The target was an AcrIIA9 family Cas9 inhibitor from Anaerotignum, or possibly one domain of it.

Target sequence: MGKIEDAIKKINTEIQKEPSNRYLALVGEHIIDNITSEAAAEKVLKEEKTLAKALGGIQNKASKQKTGNCAVIEDAVVYGWAREYFGLTANPQAPAEEAKKGVCVSLEDFL

Starting minibinder sequence: NNESEAERRRRILNIVRTVILIFDSGGREEALEYVEEMLELMSEDDQTEFARQLMENVEDEEFRRLIFEIIFQ

The predicted pose of the binder on its target:
């Protein structure tokens, strides 16, 4: 069994444990798209790395750019922060065509 | 935080693609084990969509039959 399959399984399991959390699903789906090598898979498979922690890091970075209690952050930036958390520095496979809109991240929704 | 229908279909499609990836790399038994693991985490609505997409995307006839038996029996 390859490490890529194992890493994808890990992320899908985390998504399915909280399917109502659409941000977790969106970020997780992006990470899966970026597991394109065994090296990337190894970084995702590190036990201390989870989608929940990635979202926490995103929330923290978003809070430094907020206006009031809402930070408007473009999807591409959010996805980049998620990749950074997992240590994935490869080029995005394709431009984030659907990531042109900003995402309003409410700090209360993530806490 | 409501998931749209399109978002739900994409989330389930990613799992279906993973099932196929496992089947191609590790064979039928390993893929079935993953199907069973995912079903345990899914709501009835998610299970219905998962089954529909599996039947549409899995080409191996024996694997489809086994999946059908697990989900509908």
């Amino acid at each position: 069994m390859g490490k890529i399959e194992d890493a994808i399984k890990k992320i899908n399991t985390e998504i399915q444990k909280e399917p109502s959390n659409r941000y977790l699903a969106l970020v997780g789906e992006h990470i899966i798209d970026n597991i394109t090598s065994e090296a990337a898979a190894e970084k995702v498979l590190k036990e201390e790395k989870t989608l929940a922690k990635a979202l926490g890091g995103i929330q923290n970075k978003a809070s430094k750019q907020k206006t009031g209690n809402c930070a408007v952050i473009e999807d591409a930036v959010v996805y980049g922060w998620a990749r950074e958390y997992f240590g994935l520095t490869a080029n995005p496979q394709a431009p984030a065509e659907e990531a042109k809109k900003g995402v309003c991240v409410s700090l209360e929704d993530f806490l | 935080n409501n998931e749209s229908e399109a978002e739900r279909r994409r989330r389930i499609l990613n799992i279906v693609r993973t099932v196929i990836l496992i089947f191609d790399s590790g064979g039928r038994e390993e893929a079935l084990e993953y199907v069973e693991e995912m079903l345990e985490l899914m709501s009835e609505d998610d299970q219905t969509e998962f089954a529909r997409q599996l039947m549409e995307n899995v080409e191996d006839e024996e694997f489809r039959r086994l999946i059908f038996e697990i989900i509908f029996q």

Every structure and binding effect described here was predicted by computation, and none was measured.

## Mutant 1: position 30

Changing E to F at position 30 of the binder left predicted binding about the same. The glutamate, in helix 2, had rested against target M1, whereas the phenylalanine found no lasting partner. That contact therefore seemed dispensable, and the starting design remained the current lead.

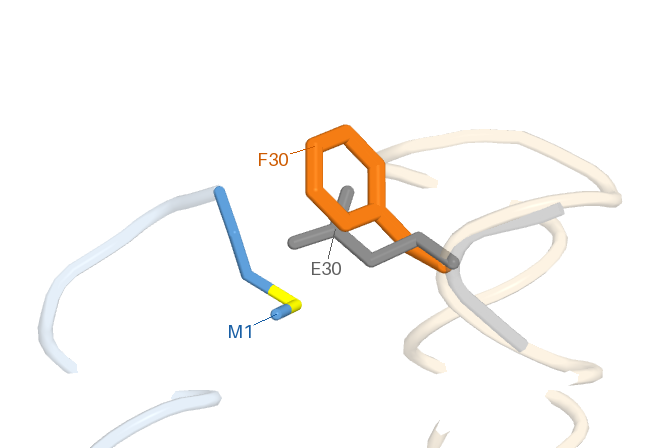
E to F at position 30 beside target M1, with the old side chain in gray, the new one in orange and the target in blue. Each close-up shows one of several predicted models, with close polar atoms joined by dashes; the text counts only contacts that most of the models share.

## Mutant 2: positions 12 and 34

Combining I to V at position 12 with Y to H at position 34 caused a large predicted loss. Binder I12 had made no regular contact, but Y34, in helix 2, had lain against target K9 and hydrogen-bonded to target N12. The mutant could not be placed reliably. The smaller histidine may have fallen short of these partners, although neither mutation was tested alone.

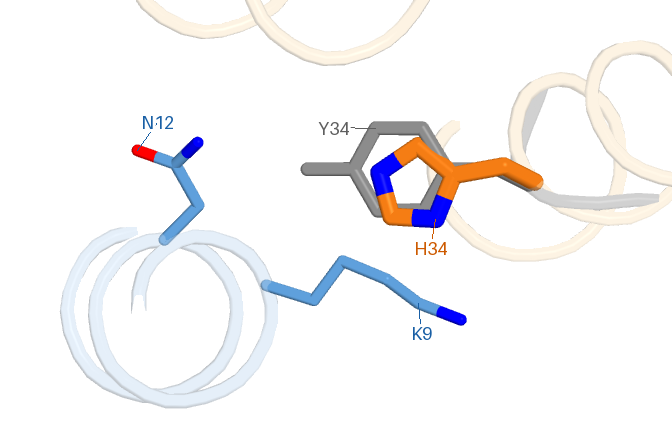
Y to H at position 34, overlaid on the earlier design's pose, with target K9 and N12.

## Mutant 3: position 26

G to A at position 26 brought a predicted gain. The glycine, in helix 1, had had no steady partner; the alanine grazed target M1, while binder E30 lost its contact there. So light a touch may not explain the gain, and alanine's stronger preference for helices could have contributed. This mutant became the current lead.

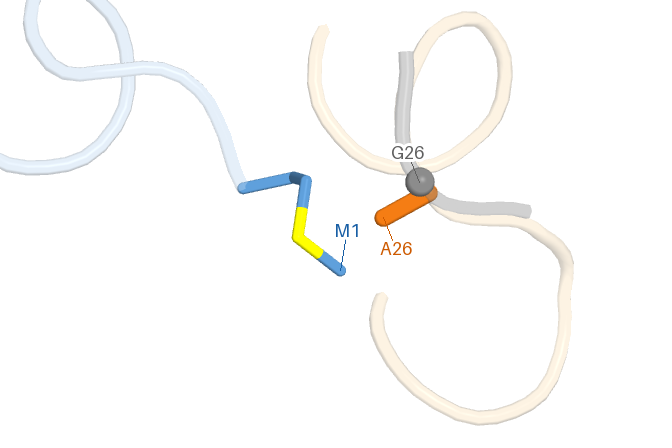
G to A at position 26, with target M1.

## Mutant 4: positions 12 and 14

I to V at position 12, paired with N to D at position 14, gave a large predicted loss. In helix 1, I12 had brushed target Q16, and N14 had brushed target N12 and E29. No dependable complex emerged. Repulsion between the aspartate and E29 was plausible, but the valine could also have been responsible.

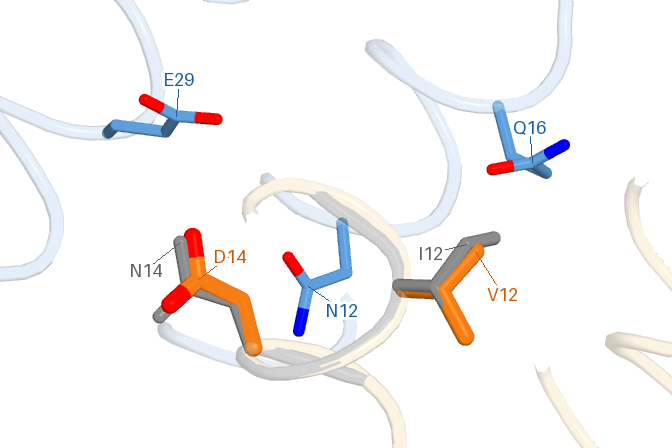
N to D at position 14 and I to V at position 12, overlaid on the earlier design's pose, with target N12, Q16 and E29.

## Mutant 5: position 38

The mutation M to Q at position 38 led to a large predicted loss. The methionine, in helix 2, had packed against target T13, and without it the binder's placement became uncertain. Glutamine is similar in size but polar, which suggested that this site needed a nonpolar surface.

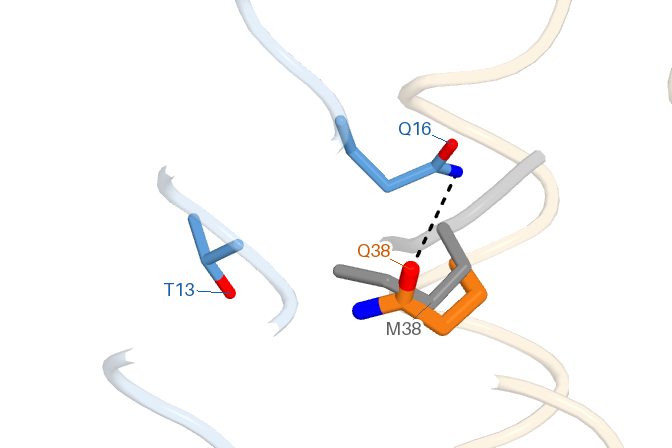
M to Q at position 38, with target T13 and Q16.

## Mutant 6: positions 1 and 2

Together, N to R at position 1 and N to I at position 2 produced a predicted loss. The binder's terminal N1 had packed against and hydrogen-bonded to target Y23, whereas the arginine only skimmed target S20. Position 2 gave up a faint contact with target R22, and binder L41 parted from target K17. The effects of the two mutations could not be separated.

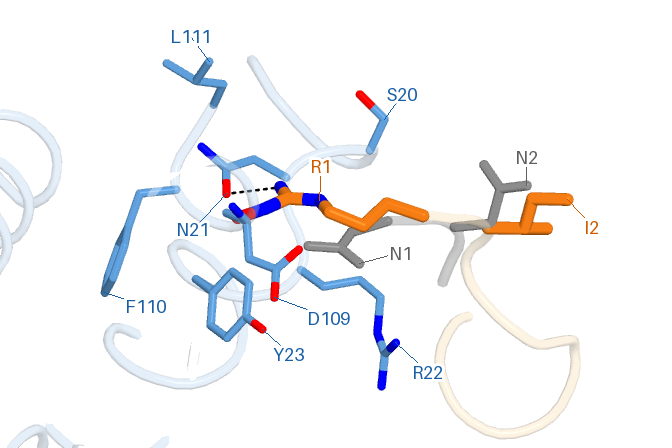
N to R at position 1 and N to I at position 2, with target residues including S20, R22 and Y23.

## Mutant 7: position 14

With N to K at position 14, the predicted loss was large. The asparagine had lightly touched target N12 and E29, and the mutant had no well-defined binding mode. Lysine might have been expected to pair with E29, so a complementary charge was evidently not enough. Its length or the cost of burying its charge may have interfered.

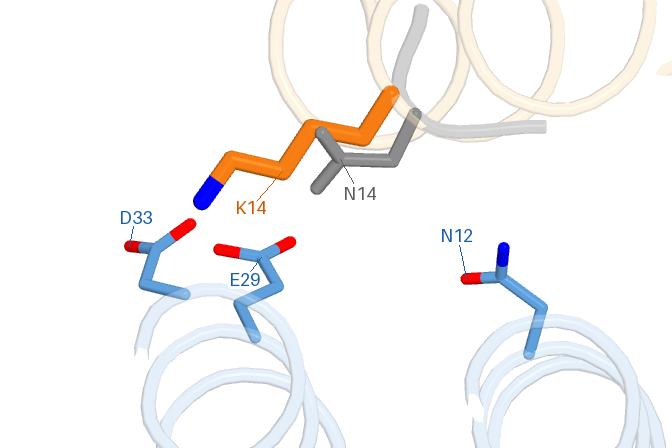
N to K at position 14, with target N12, E29 and D33.

## Mutant 8: position 11

R to N at position 11 made little difference to predicted binding. This helix 1 position still packed against target I15 but lost its hydrogen bond to target Q16, and binder N1 left target Y23. New contacts may have compensated: binder E3 formed a salt bridge with target R22, binder N14 hydrogen-bonded to target E29, and binder M38 met target Q16. The mutation was not kept.

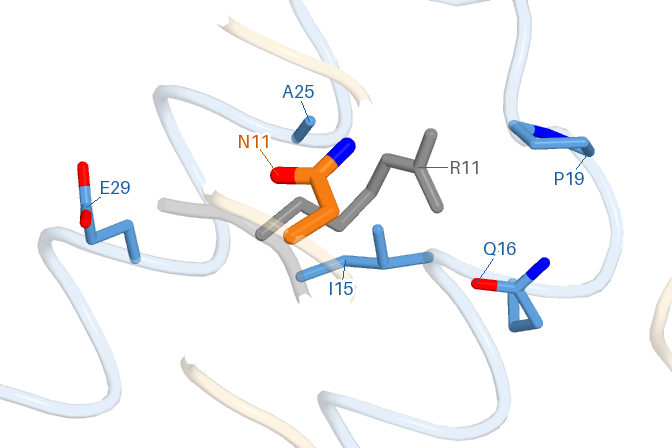
R to N at position 11, with target I15, Q16, P19, A25 and E29.

## Mutant 9: position 34

Y to D at position 34 resulted in a large predicted loss. The tyrosine had leaned on target K9, and the aspartate mutant could not be confidently positioned. The lysine apparently served better as a hydrocarbon surface for a ring than as a charged partner for a short acid.

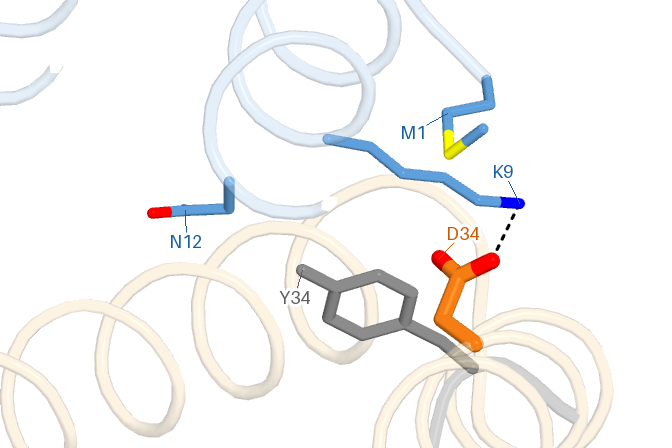
Y to D at position 34, with target M1, K9 and N12.

## Mutant 10: position 41

Changing L to A at position 41 incurred a large predicted loss. From helix 2, the leucine had spanned target T13, Q16 and K17, polar residues whose carbon atoms nevertheless offer a packing surface. No reliable complex was obtained with alanine, whose methyl group was probably too small to cover this patch.

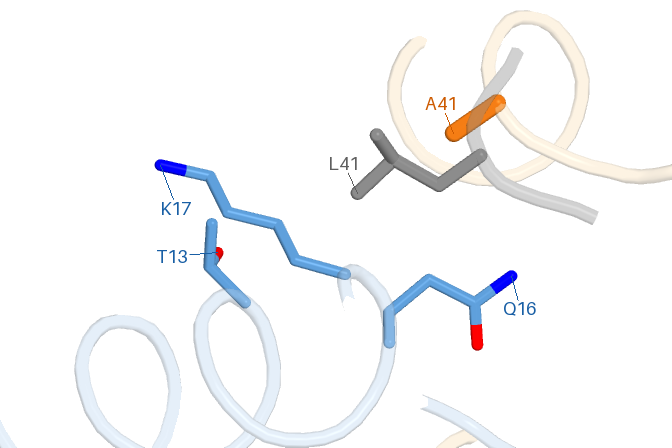
L to A at position 41, with target T13, Q16 and K17.

## Mutant 11: position 46

D to E at position 46 was predicted to be roughly neutral. Either acid hydrogen-bonded from helix 3 to target Q16, so the extra length seemed to add nothing. Binder N14 gained a hydrogen bond to target E29, while binder N1 stopped packing against target Y23. The current lead was retained.

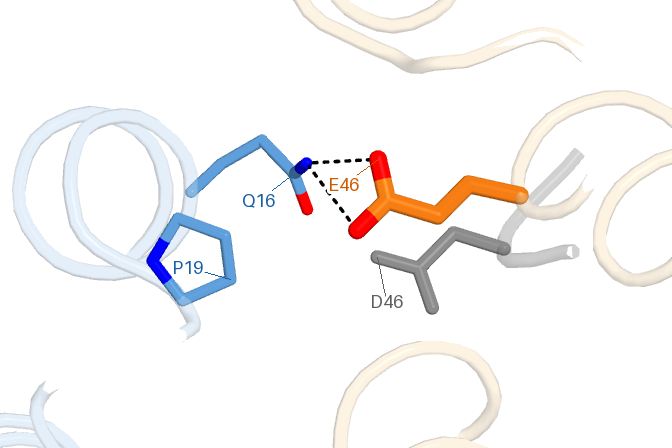
D to E at position 46, with target Q16 and P19.

## Mutant 12: positions 1 and 41

A mutant carrying N to I at position 1 and L to F at position 41 showed a large predicted loss. Binder N1 had hydrogen-bonded to target Y23, and binder L41 had covered target T13, Q16 and K17; the new arrangement was uncertain. The rigid ring may have crowded that patch, though removing the asparagine could also have mattered.

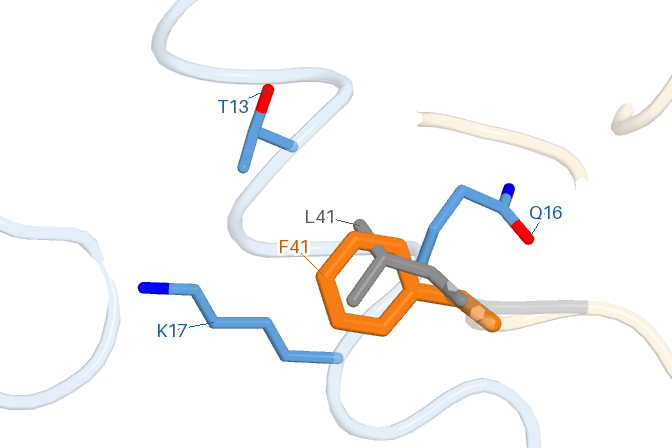
L to F at position 41, with target T13, Q16 and K17.

## Mutant 13: positions 21 and 41

L to Y at position 21 and L to P at position 41 jointly gave a large predicted loss. Binder L21, in helix 1, had sat against target E5, and binder L41 against target T13, Q16 and K17. No convincing pose remained. Proline probably distorted helix 2, leaving the tyrosine's own effect unknown.

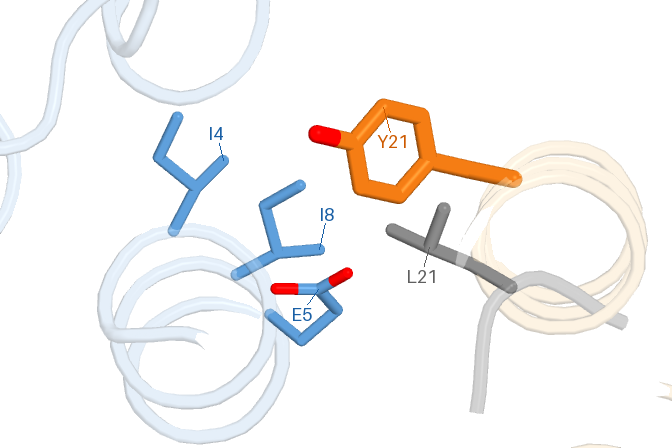
L to Y at position 21, with target I4, E5 and I8.

## Mutant 14: position 11

For R to A at position 11, a large loss was predicted. The arginine had packed against target I15 and hydrogen-bonded to target Q16, and the alanine mutant lacked a clear placement. Since asparagine had been tolerated without that hydrogen bond, enough bulk to reach I15 seemed the likelier requirement.

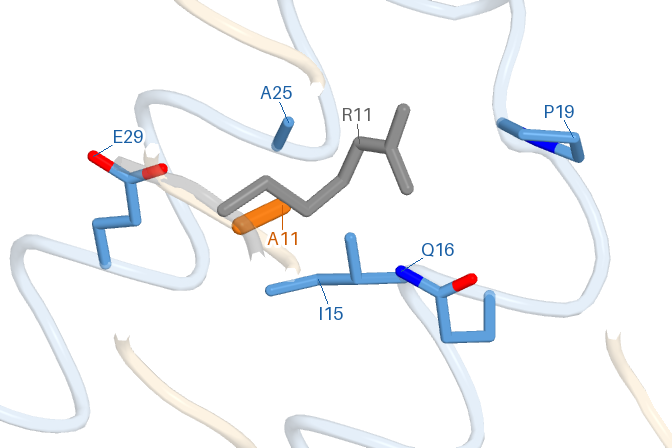
R to A at position 11, with target I15, Q16, P19, A25 and E29.

## Mutant 15: positions 11 and 15

Pairing R to V at position 11 with I to A at position 15 yielded a predicted gain. The valine packed against target I15 and P19 and made a backbone hydrogen bond with target Q16. The binder's isoleucine had contacted target N12 and Q16; alanine kept the Q16 contact and made a backbone hydrogen bond with N12.

Further along helix 1, T18 exchanged its contact with target I8 and hydrogen bond to target N12 for packing against target K9 and N12. Binder L21 reached I8, and binder N1 left target Y23. The smaller side chains may have let the helix settle closer, although neither could be credited alone. Both passed into the current lead.

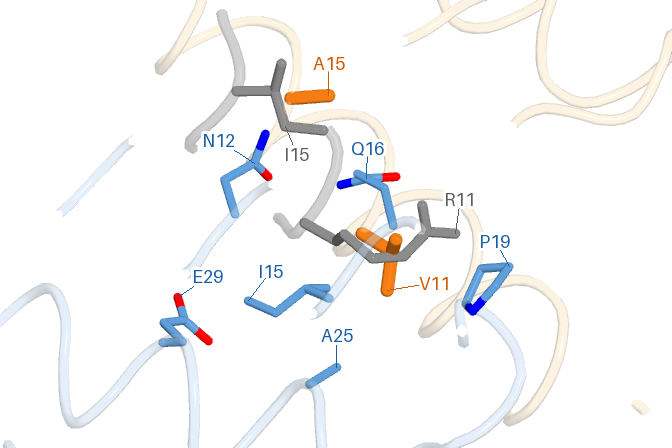
R to V at position 11 and I to A at position 15, with target residues including N12, I15, Q16 and P19.

## Mutant 16: positions 7 and 18

After E to D at position 7 and T to A at position 18, predicted binding was essentially unchanged. The glutamate had rested on target R22, whereas the shorter aspartate only grazed target P19, S20 and R22. Position 18 kept target N12 but lost target K9.

Elsewhere, a salt bridge from binder R17 to target D33 replaced one from binder R10 to target E29. Binder A15 lost its contacts, while binder V11 and I22 gained packing against target Q16 and E5, respectively. These shifts appeared to cancel, and neither mutation was kept.

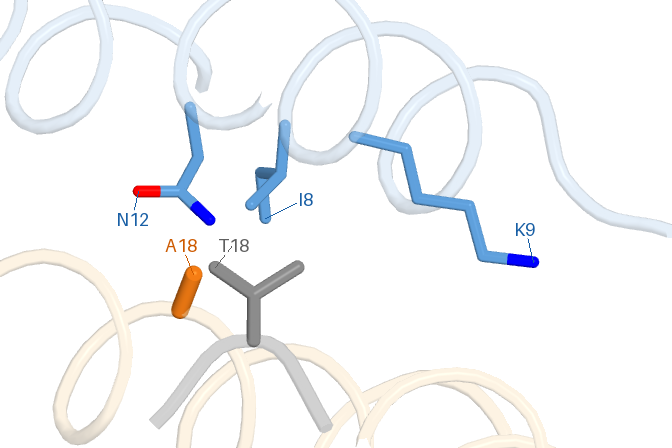
T to A at position 18, with target I8, K9 and N12.

## Mutant 17: positions 14 and 41

N to I at position 14, combined with L to I at position 41, produced a predicted gain. The asparagine had only skimmed target N12, I15, Q16 and E29, but its replacement packed against I15 and E29. Position 41 contacted target Q16 and K17 both before and after. Nonpolar packing at position 14 offered a plausible explanation, though no mutant isolated it. The current lead took on both mutations.

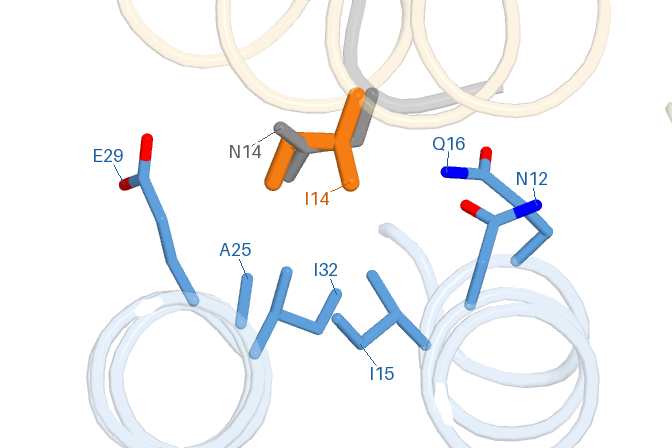
N to I at position 14, with target residues including N12, I15, Q16 and E29.

## Mutant 18: position 34

Y to F at position 34 caused a large predicted loss. The tyrosine had hydrogen-bonded to target N12, T13 and the backbone of K9, besides packing against K9. Phenylalanine lay against K9 and N12 but lacked the hydroxyl for those bonds, which probably explained the loss. Binder L21 also left target E5 and I8, and binder I22 left target M1. New packing of binder V11 against target I15, and salt bridges from binder R17 to target E29 and D33, did not compensate.

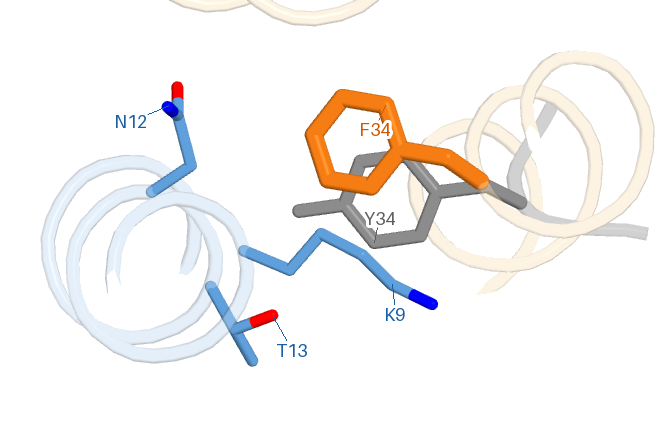
Y to F at position 34, with target K9, N12 and T13.

## The resulting design

Mutant 17 was the best overall, with a large predicted gain over the start. It carried V11, I14, A15, A26 and I41.

Final sequence: NNESEAERRRVILIAVRTVILIFDSAGREEALEYVEEMLEIMSEDDQTEFARQLMENVEDEEFRRLIFEIIFQ

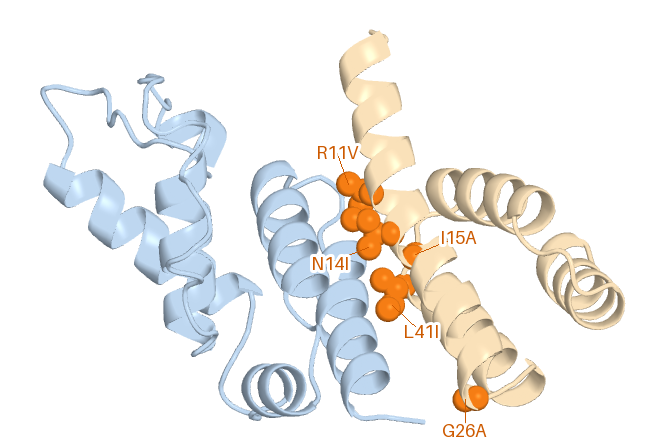
The whole final complex, with the target in pale blue, the binder in pale orange and side chains that differ from the start as orange spheres.

The predictions favored a binder that laid two helices along the target's helical stretch from E5 to K17. On binder helix 1, they preferred compact nonpolar side chains: valine at 11 together with alanine at 15 near target N12 and Q16, isoleucine at 14 against target I15 and E29, and alanine at 26 beside target M1. Binder T18, L21 and I22 extended the packing, while binder E7 and R10 formed salt bridges with target R22 and E29.

On helix 2, the predictions favored tyrosine at 34, with both ring and hydroxyl, methionine at 38, and leucine or isoleucine at 41 against target Q16 and K17. They disfavored replacing that tyrosine, placing glutamine at 38 or lysine at 14, and trimming 11 or 41 to alanine. Aspartate at 14 and phenylalanine or proline at 41 also looked best avoided, although each was seen only alongside another mutation.